# Design review of an antibody Fv against nucleoid-associated protein M8523_20780

The starting design was an antibody Fv directed at the bacterial nucleoid-associated protein M8523_20780. All structures and binding effects described here were computed, not measured. Residues are numbered sequentially along each chain.

Target: MRDVMGLMKQAQAMQAKLGEAQAELERLEVEGQSGGGLVKAIVTGKGELKSLTIDPSLMVADEKEILEDLIVTAHEEARKKVERQKEEKMKALTAGLPLPPGMKLPF

Starting design: VH: EVQLVQSGAEVKKPGASVKVSCKASGYTLTSYAIHWVRQAPGQGLEWIGGIIPGADFAFYRRKFQGRVTMTADTSTSTVYMELSSLRSEDTAVYYCARKPSGIGALGYWGQGTLVTVSS VL: DVQVTQSPSSLSASVGDRVTITCRSSESFTDFYGKYTLSWYLHKPGKAPQLLIYEASTRFSGVPDRFSGSGSGTDFTLTISSLQPEDFATYYCQQRHLIQRTFGQGTKVEIK

Here is the predicted structure of the unmutated complex.
Amino acid sequence: MRDVMGLMKQAQAMQAKLGEAQAELERLEVEGQSGGGLVKAIVTGKGELKSLTIDPSLMVADEKEILEDLIVTAHEEARKKVERQKEEKMKALTAGLPLPPGMKLPF
Amino acid sequence: EVQLVQSGAEVKKPGASVKVSCKASGYTLTSYAIHWVRQAPGQGLEWIGGIIPGADFAFYRRKFQGRVTMTADTSTSTVYMELSSLRSEDTAVYYCARKPSGIGALGYWGQGTLVTVSS
Amino acid sequence: DVQVTQSPSSLSASVGDRVTITCRSSESFTDFYGKYTLSWYLHKPGKAPQLLIYEASTRFSGVPDRFSGSGSGTDFTLTISSLQPEDFATYYCQQRHLIQRTFGQGTKVEIK
């Protein structure tokens, strides 16, 4: 016979662990590149652009559109990578955890 | 005065490669990208791609990805476009071009190089 | 990929006629300053292309004022207000999106 209070405490502990996992994933930093590494972008697990590294040789006159495209491309690569890493790590962190009925993951 | 002077006409067989040069003068080569455009007989203008010479960074129209290579030699102020695995439909006049200062469109053009691909 | 379509494919006109060529881009593009990245070129056999109009409506240096560009969004027009004998040529619009550049298929203007 299982008591309701035990199930509630188990659900609360699971929710706390999942929240901690989500917070850890949001602190991930993943690099994307474009132009063979001429532009590098770091995107966090929150989706924030943390940093941008641009090779000075791209600072040519009247070709800012090329740089803009390379920045967008590097950011998009990083964004896609970070989302894949978050999904894979959350799956690994929650493997074998008993989920109470009706509980959903926070991500 | 900005000038782009191209290499002379070429005749090639199918499956060969061609390398067209574009010598820049009147400005510093590394200050601007050089673009390449072609026109086949009876066809319209077609943008191929371009290069930022100082970065040695080339960008191509998807259609040409894998067959075209653009390079630069800053010591001679020259860019090159090499097209491989030539087919008869690659017969065209090939132009190099550059943007004027402050303008996003191609205002300086080479004289053109006729490349003929025939068996 | 950006699709760029010109109309008509060809036309015949007399010296002094008003000529209108249209260009439609599959998507609308502007630069950081809000300027359309649409340009117009003139091309004659045996000569390099010549820039006529950039930013949809701005004449390039040395281009006669009989040439004008207009339009917005995805629809653009090149107008030649009074056709001259030297204006028989093929006209191209070009849409730029970031690195990529796409020409229209061209409009051949023949003088009667």

The Fv sat over an acidic loop of the target and the helix that follows it. At the loop, heavy-chain Tyr32 lay against target Asp62 and heavy-chain Ala33 against target Glu63. Heavy-chain Lys99 hydrogen-bonded to the Asp62 backbone and formed salt bridges with target Glu63 and Glu65.

CDR-H2 covered a more hydrophobic patch. Heavy-chain Ile52, Phe57 and Phe59 gathered around target Ile66, with Phe57 also reaching target Gly35, Leu38 and Leu70, while heavy-chain Ala55 rested on target Ser57. Along the helix, light-chain Arg96 paired with target Glu65, light-chain Leu98 met target Asp69, and light-chain Ile99 touched both Ile66 and Asp69.

## Heavy-chain A33R and H35Y

With heavy-chain A33R and H35Y, the complex was predicted to be far less stable than with the starting design, which served as the first reference. In CDR-H1, Ala33 had sat against target Glu63, while His35 had no steady contact. The variant could not be placed reliably. Arginine might seem to suit a nearby glutamate, but one or both larger side chains may have lacked room.

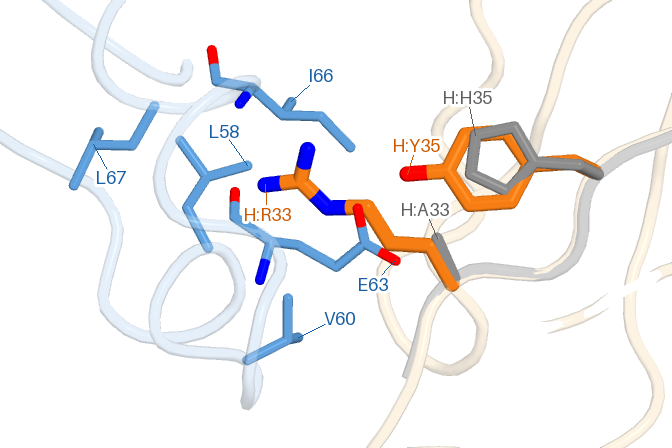
Heavy-chain A33R and H35Y laid onto the reference pose near target Val60, Glu63 and Ile66, with old side chains gray, new ones orange and target residues blue. Each close-up shows one of several predicted models, with close polar atoms joined by dashes; only those that persist from model to model count as bonds in the text.

## Heavy-chain Y32Q and light-chain I99P

Predicted binding after heavy-chain Y32Q and light-chain I99P was reduced. The tyrosine had covered target Asp62, and the isoleucine target Ile66 and Asp69. No dependable pose emerged, so the cost could have come from losing the aromatic ring, from proline constraining CDR-L3, or from both.

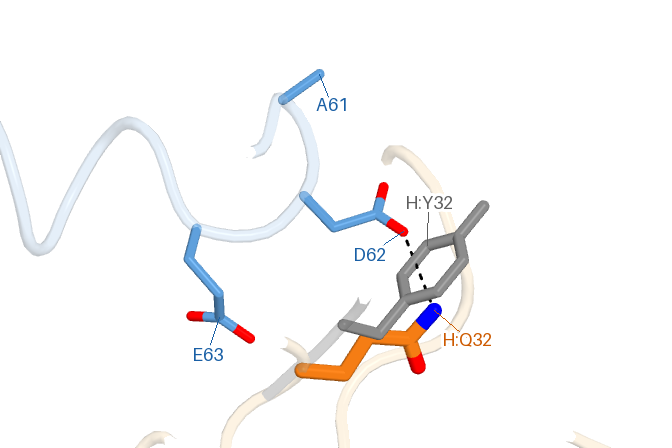
Heavy-chain Y32Q beside target Ala61, Asp62 and Glu63.

## Heavy-chain Y32L and K99Y

In the modelling, heavy-chain Y32L with K99Y appeared to compromise binding severely. Both original residues had engaged the target's acidic loop, and the variant's position was uncertain. A bulky, neutral tyrosine cannot reproduce lysine's salt bridges, but its effect could not be separated from that of the leucine.

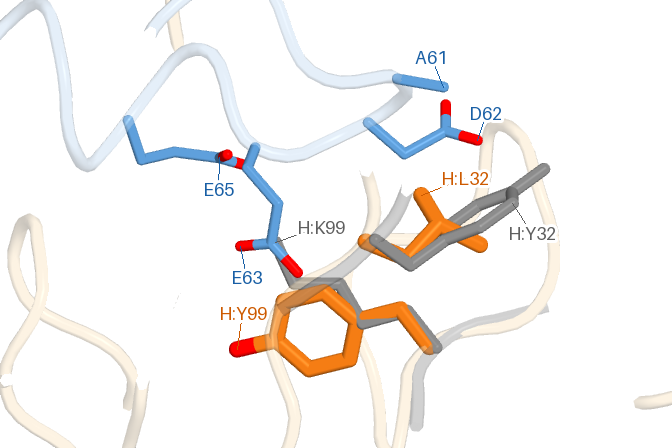
Heavy-chain K99Y and Y32L laid onto the reference pose near target Asp62, Glu63 and Glu65.

## Heavy-chain F57R

On introducing heavy-chain F57R, computed binding went down sharply. Phe57 had spanned target Gly35, Leu38, Ile66 and Leu70, and with arginine no convincing arrangement was found. The likely reason was that a flexible, charged side chain made a poor cover for this nonpolar patch.

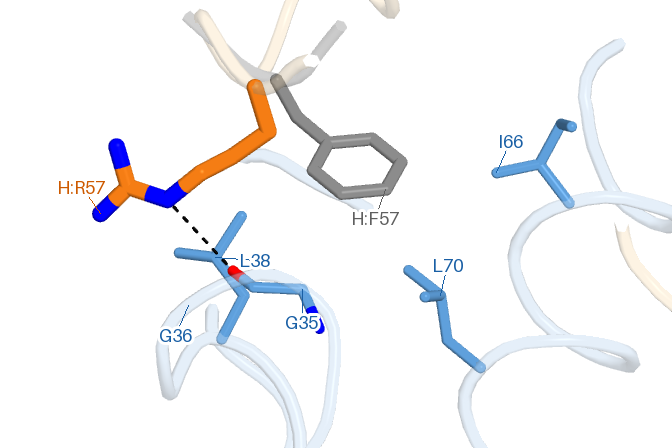
Heavy-chain F57R among target Gly35, Leu38, Ile66 and Leu70.

## Light-chain L98F

Under light-chain L98F, the modelled interface became neither stronger nor weaker. Leucine had touched target Asp69, and phenylalanine extended to Glu68 and Val72 as well. Meanwhile light-chain Arg96 lost its salt bridge to target Glu65, perhaps offsetting the wider packing. The mutation was not kept.

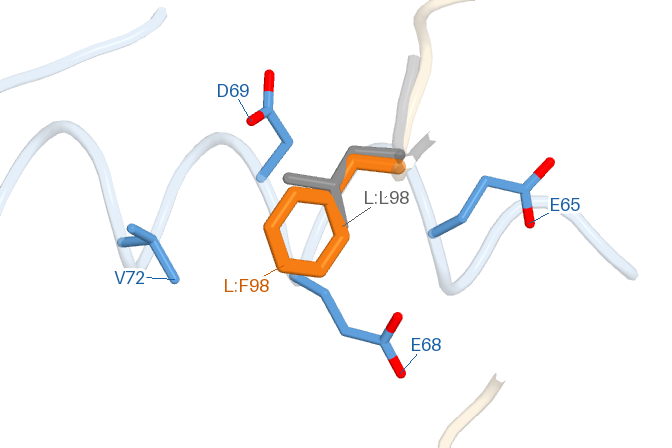
Light-chain L98F beside target Glu68, Asp69 and Val72.

## Heavy-chain A55H and light-chain I99P

Once the binder acquired heavy-chain A55H and light-chain I99P, the complex was predicted to be much less stable. Ala55 had fitted against target Ser57 and Ile99 against the target helix, but their replacements could not be located with confidence. Both variants containing this proline fared poorly, which cast suspicion on it without isolating it.

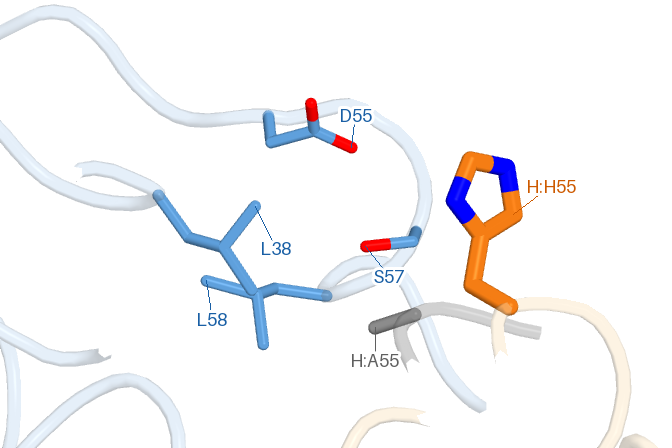
Heavy-chain A55H near target Leu38, Asp55, Ser57 and Leu58.

## Heavy-chain G54S and light-chain I99L

Predicted binding after heavy-chain G54S and light-chain I99L was greatly improved, and this variant became the reference. Gly54 had only grazed target Ser57, whereas serine hydrogen-bonded to its backbone. Leu99 kept the contacts with target Ile66 and Asp69, reached Leu70, and made a backbone hydrogen bond to Asp69.

Elsewhere, heavy-chain Ser101 gained a hydrogen bond to target Asp62, light-chain Tyr33 settled against target Lys64, and the salt bridge of light-chain Arg96 moved from target Glu65 to Asp69. An added hydroxyl and a differently branched side chain may together have seated the Fv better, though neither could be credited alone.

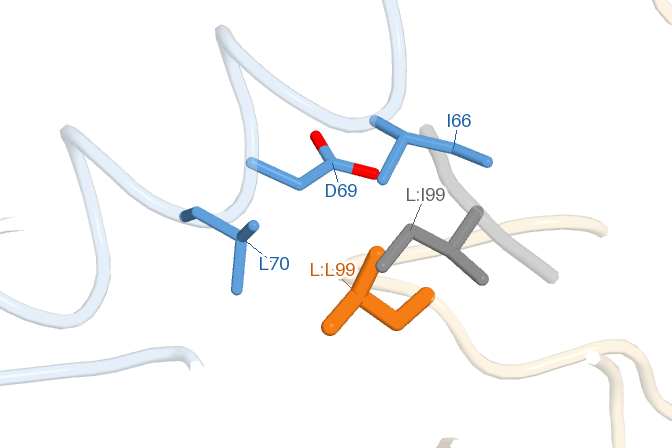
Light-chain I99L beside target Ile66, Asp69 and Leu70.

## Light-chain Y33H and L99H

By the calculations, light-chain Y33H with L99H appeared to weaken binding relative to the new reference. His33 did not hold the tyrosine's contact with target Lys64. His99 stayed on target Ile66 and Asp69 but lost Leu70 and the backbone hydrogen bond. Heavy-chain contacts around target Asp62 and Glu63 also rearranged. The more polar histidine may have suited the helix's hydrophobic face less well than leucine.

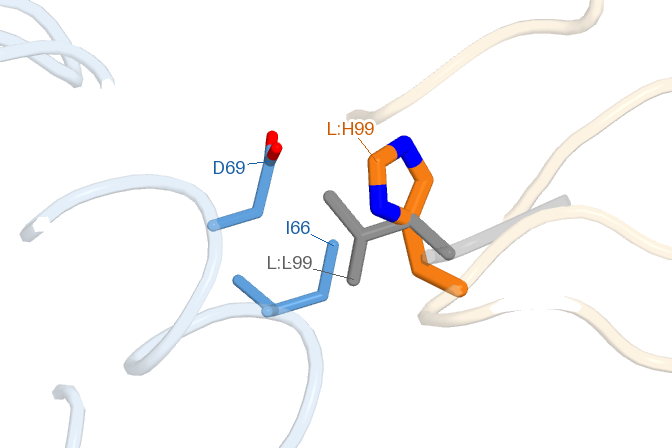
Light-chain L99H near target Ile66 and Asp69, with the reference binder laid onto the variant's pose.

## Heavy-chain F57Y and light-chain F32S

With heavy-chain F57Y and light-chain F32S, computed binding stayed about level, and neither was retained. Tyr57 kept target Gly35 and Leu38 but let go of Leu70, while Ser32 replaced packing against target Glu68 with a hydrogen bond. Heavy-chain Lys99 lost its salt bridges to target Glu63 and Glu65, suggesting that these were either dispensable or compensated for.

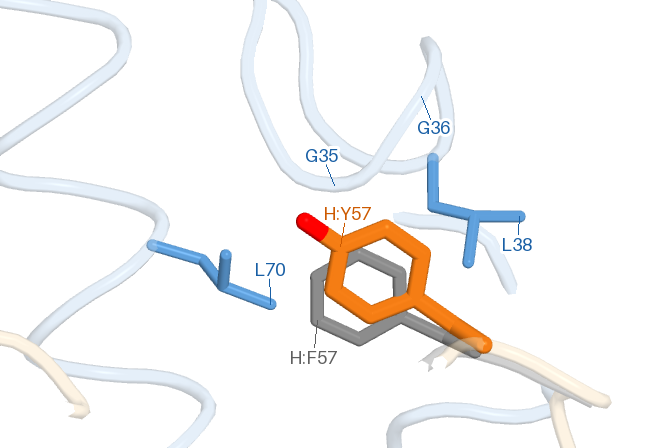
Heavy-chain F57Y beside target Gly35, Leu38 and Leu70.

## Light-chain L98F alongside Leu99

Under light-chain L98F, now next to Leu99, the predicted interface became weaker. Leu98 already reached target Asp69 and Val72 in this reference, and phenylalanine found no further partner. Its neighbour Leu99 lost the hydrogen bond to Asp69 and the contact with target Leu70. A ring that had been tolerated earlier seemed here to disturb a closer fit.

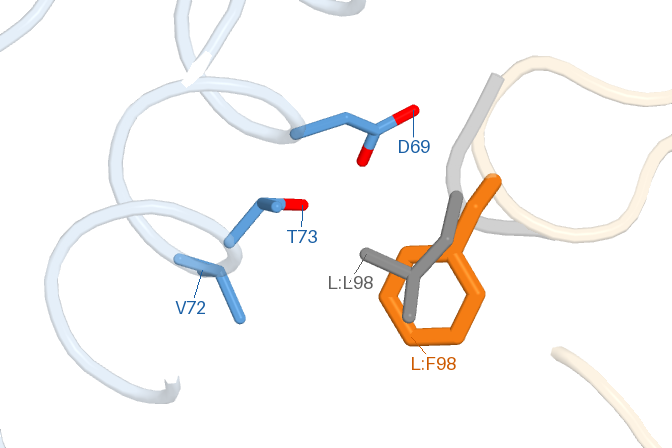
Light-chain L98F near target Asp69, Val72 and Thr73.

## Heavy-chain A55M and F57L

Given heavy-chain A55M and F57L, the complex was expected to be far less stable. No trustworthy pose showed what became of the original contacts. Methionine may have crowded target Ser57, or leucine may have been too small to span the patch from target Gly35 to Leu70.

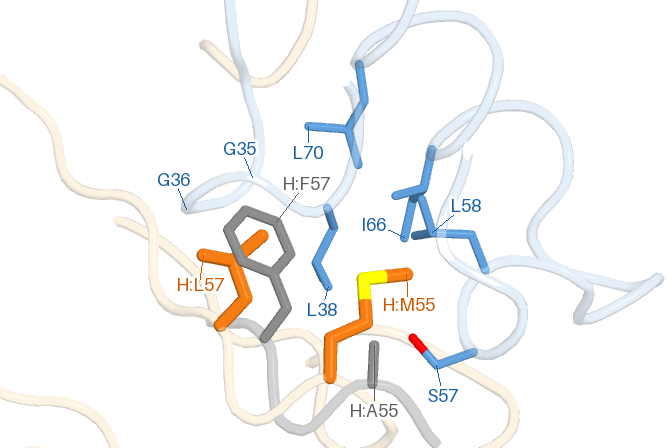
Heavy-chain A55M and F57L among target Gly35, Leu38, Ser57, Ile66 and Leu70.

## Light-chain Y33D

Modelled binding after light-chain Y33D was essentially unchanged, and the reference stood. Tyrosine had leaned on target Lys64, whereas aspartate hardly reached it and formed no salt bridge despite the opposite charge. Heavy-chain Lys99 also lost its pairing with target Glu63. The tyrosine contact probably contributed little.

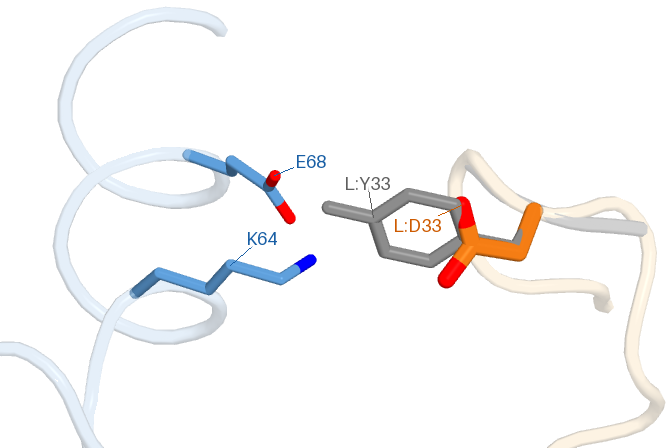
Light-chain Y33D near target Lys64 and Glu68.

## Heavy-chain T30R and S101N

In the predictions, heavy-chain T30R with S101N appeared to impair binding. Arg30, like the threonine, only brushed target Val60. Asn101 lay against target Asp62 without the hydrogen bond that serine had made, and heavy-chain Lys99 traded its salt bridge with target Glu63 for one with Asp62. The lost hydrogen bond was a plausible cause, although S101N was not tested alone.

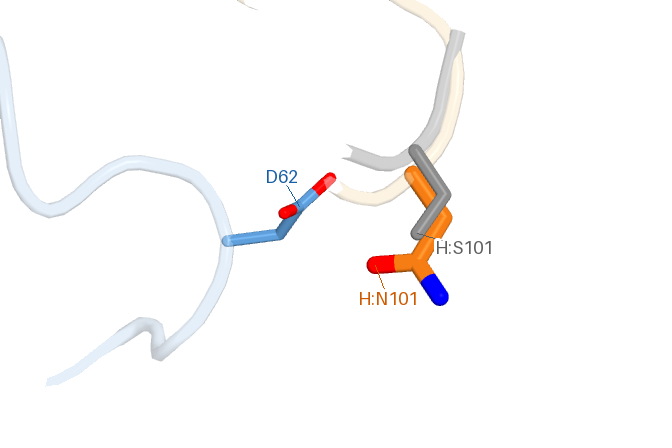
Heavy-chain S101N beside target Asp62.

## Heavy-chain G102R

For heavy-chain G102R, predicted binding stayed put, so glycine remained. It had been in marginal contact with target Asp62, and arginine made a hydrogen bond there through its backbone. The added charge found no salt bridge, however, and heavy-chain Lys99 lost those to target Glu63 and Glu65, which may have cancelled any benefit.

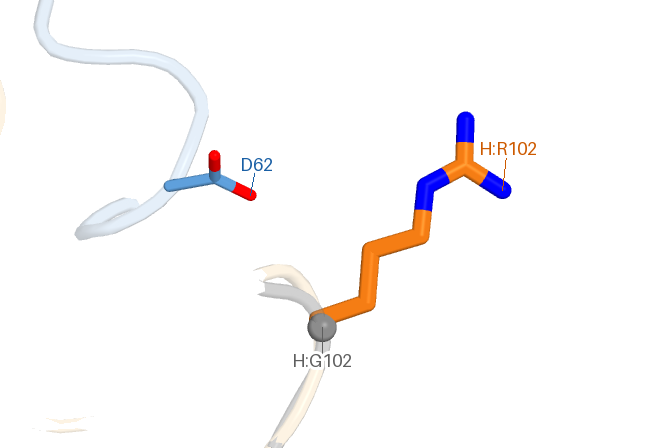
Heavy-chain G102R beside target Asp62.

## Heavy-chain S54T and F57W

Under heavy-chain S54T and F57W, the computed interface was about as strong as before, and the pair was not carried forward. Threonine preserved the hydrogen bond to target Ser57 and added packing there and on Val60. Tryptophan covered the same target residues as phenylalanine. Heavy-chain Ala55 lost touch with Ser57, and some contacts to target Glu63 disappeared, so the extra bulk seemed merely to redistribute the interactions.

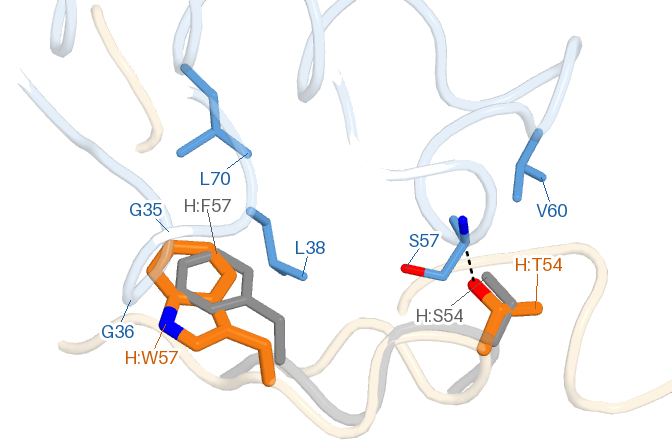
Heavy-chain F57W and S54T among target Gly35, Leu38, Ser57, Val60 and Leu70.

## Heavy-chain I52L

With heavy-chain I52L in place, the complex was predicted to be more stable, and this variant became the reference. Isoleucine had touched target Ile66, while leucine reached Glu63 too. Heavy-chain Phe57 also regained the contact with Ile66 seen in the starting design. Moving the branch one carbon farther from the backbone probably let CDR-H2 close more snugly around that residue.

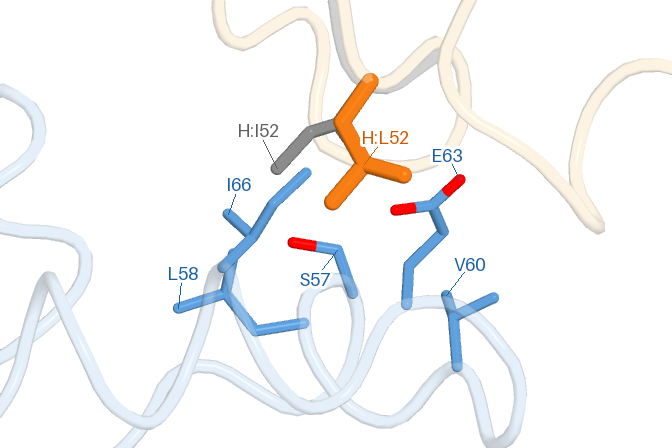
Heavy-chain I52L near target Val60, Glu63 and Ile66.

## Heavy-chain G104S and light-chain F32S

Predicted binding after heavy-chain G104S and light-chain F32S was about the same, leaving the reference in place. Ser104 turned a glancing contact with target Glu65 into a hydrogen bond. Ser32 gave up phenylalanine's packing against target Glu68 and only skimmed it and Lys64. The effects may have balanced, or both may have been small.

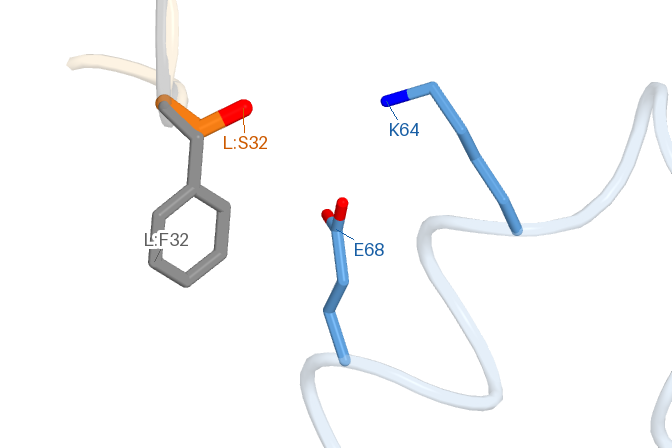
Light-chain F32S near target Lys64 and Glu68.

## Light-chain F32S and T58N

As modelled, light-chain F32S with T58N appeared neutral and was not adopted. This time Ser32 hydrogen-bonded to target Glu68 in place of the ring's packing, while position 58 in CDR-L2 had no steady contact before or after. Every variant containing F32S came out level, suggesting a tolerant position.

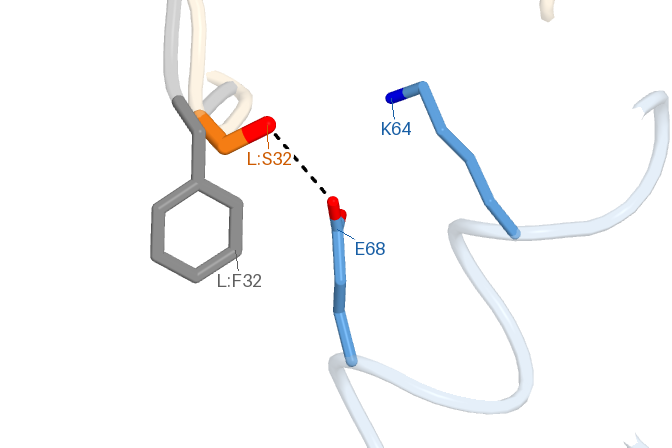
Light-chain F32S with target Lys64 and Glu68.

## The final design and what the target wants

The best design carried heavy-chain I52L and G54S with light-chain I99L, and was predicted to bind far better than the start.

Final design: VH: EVQLVQSGAEVKKPGASVKVSCKASGYTLTSYAIHWVRQAPGQGLEWIGGILPSADFAFYRRKFQGRVTMTADTSTSTVYMELSSLRSEDTAVYYCARKPSGIGALGYWGQGTLVTVSS VL: DVQVTQSPSSLSASVGDRVTITCRSSESFTDFYGKYTLSWYLHKPGKAPQLLIYEASTRFSGVPDRFSGSGSGTDFTLTISSLQPEDFATYYCQQRHLLQRTFGQGTKVEIK

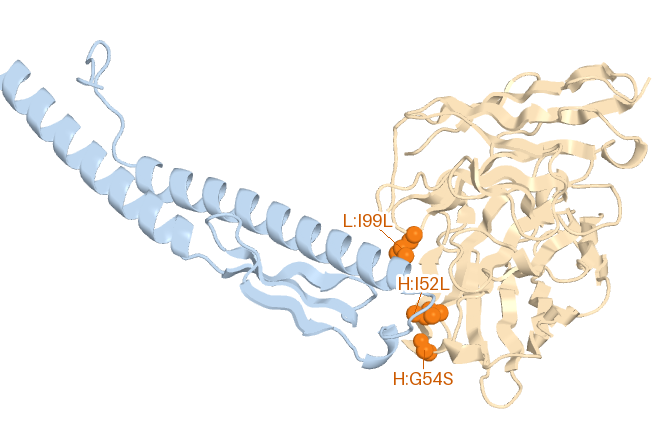
The whole final complex, with the target pale blue, the binder pale orange and the side chains that differ from the start as orange spheres.

The predictions favored close hydrophobic packing over target Leu38, Ile66 and Leu70. In the confidently modelled final interface, this came from heavy-chain Leu52, Phe57 and Phe59 and light-chain Leu99. Leucine outperformed isoleucine at heavy-chain position 52. Heavy-chain position 57 appeared to want an aromatic ring, since variants with tyrosine or tryptophan held level. Nearby, serine or threonine at heavy-chain position 54 supplied a hydrogen bond to the backbone of target Ser57.

Around that core, the favored designs met target Asp62, Glu63 and Glu65 with heavy-chain Tyr32, Ala33, Lys99 and Ser101, and target Asp69 with light-chain Arg96, Leu98 and the Leu99 backbone. Individual salt bridges could disappear without a net predicted penalty, and no variant that added arginine improved on its reference, despite the acidic surface. Light-chain positions 32 and 33 tolerated serine and aspartate, respectively.

The predictions argued directly against arginine at heavy-chain position 57 and against phenylalanine at light-chain position 98 in the improved background. With less certainty, because the mutations came in pairs, they also disfavored bulk at heavy-chain positions 33, 35 and 55, leucine at 57, replacement of heavy-chain Tyr32, Lys99 or Ser101, and proline or histidine at light-chain position 99. Overall, they favored well-shaped nonpolar side chains and small hydrogen-bonding groups over added size or charge.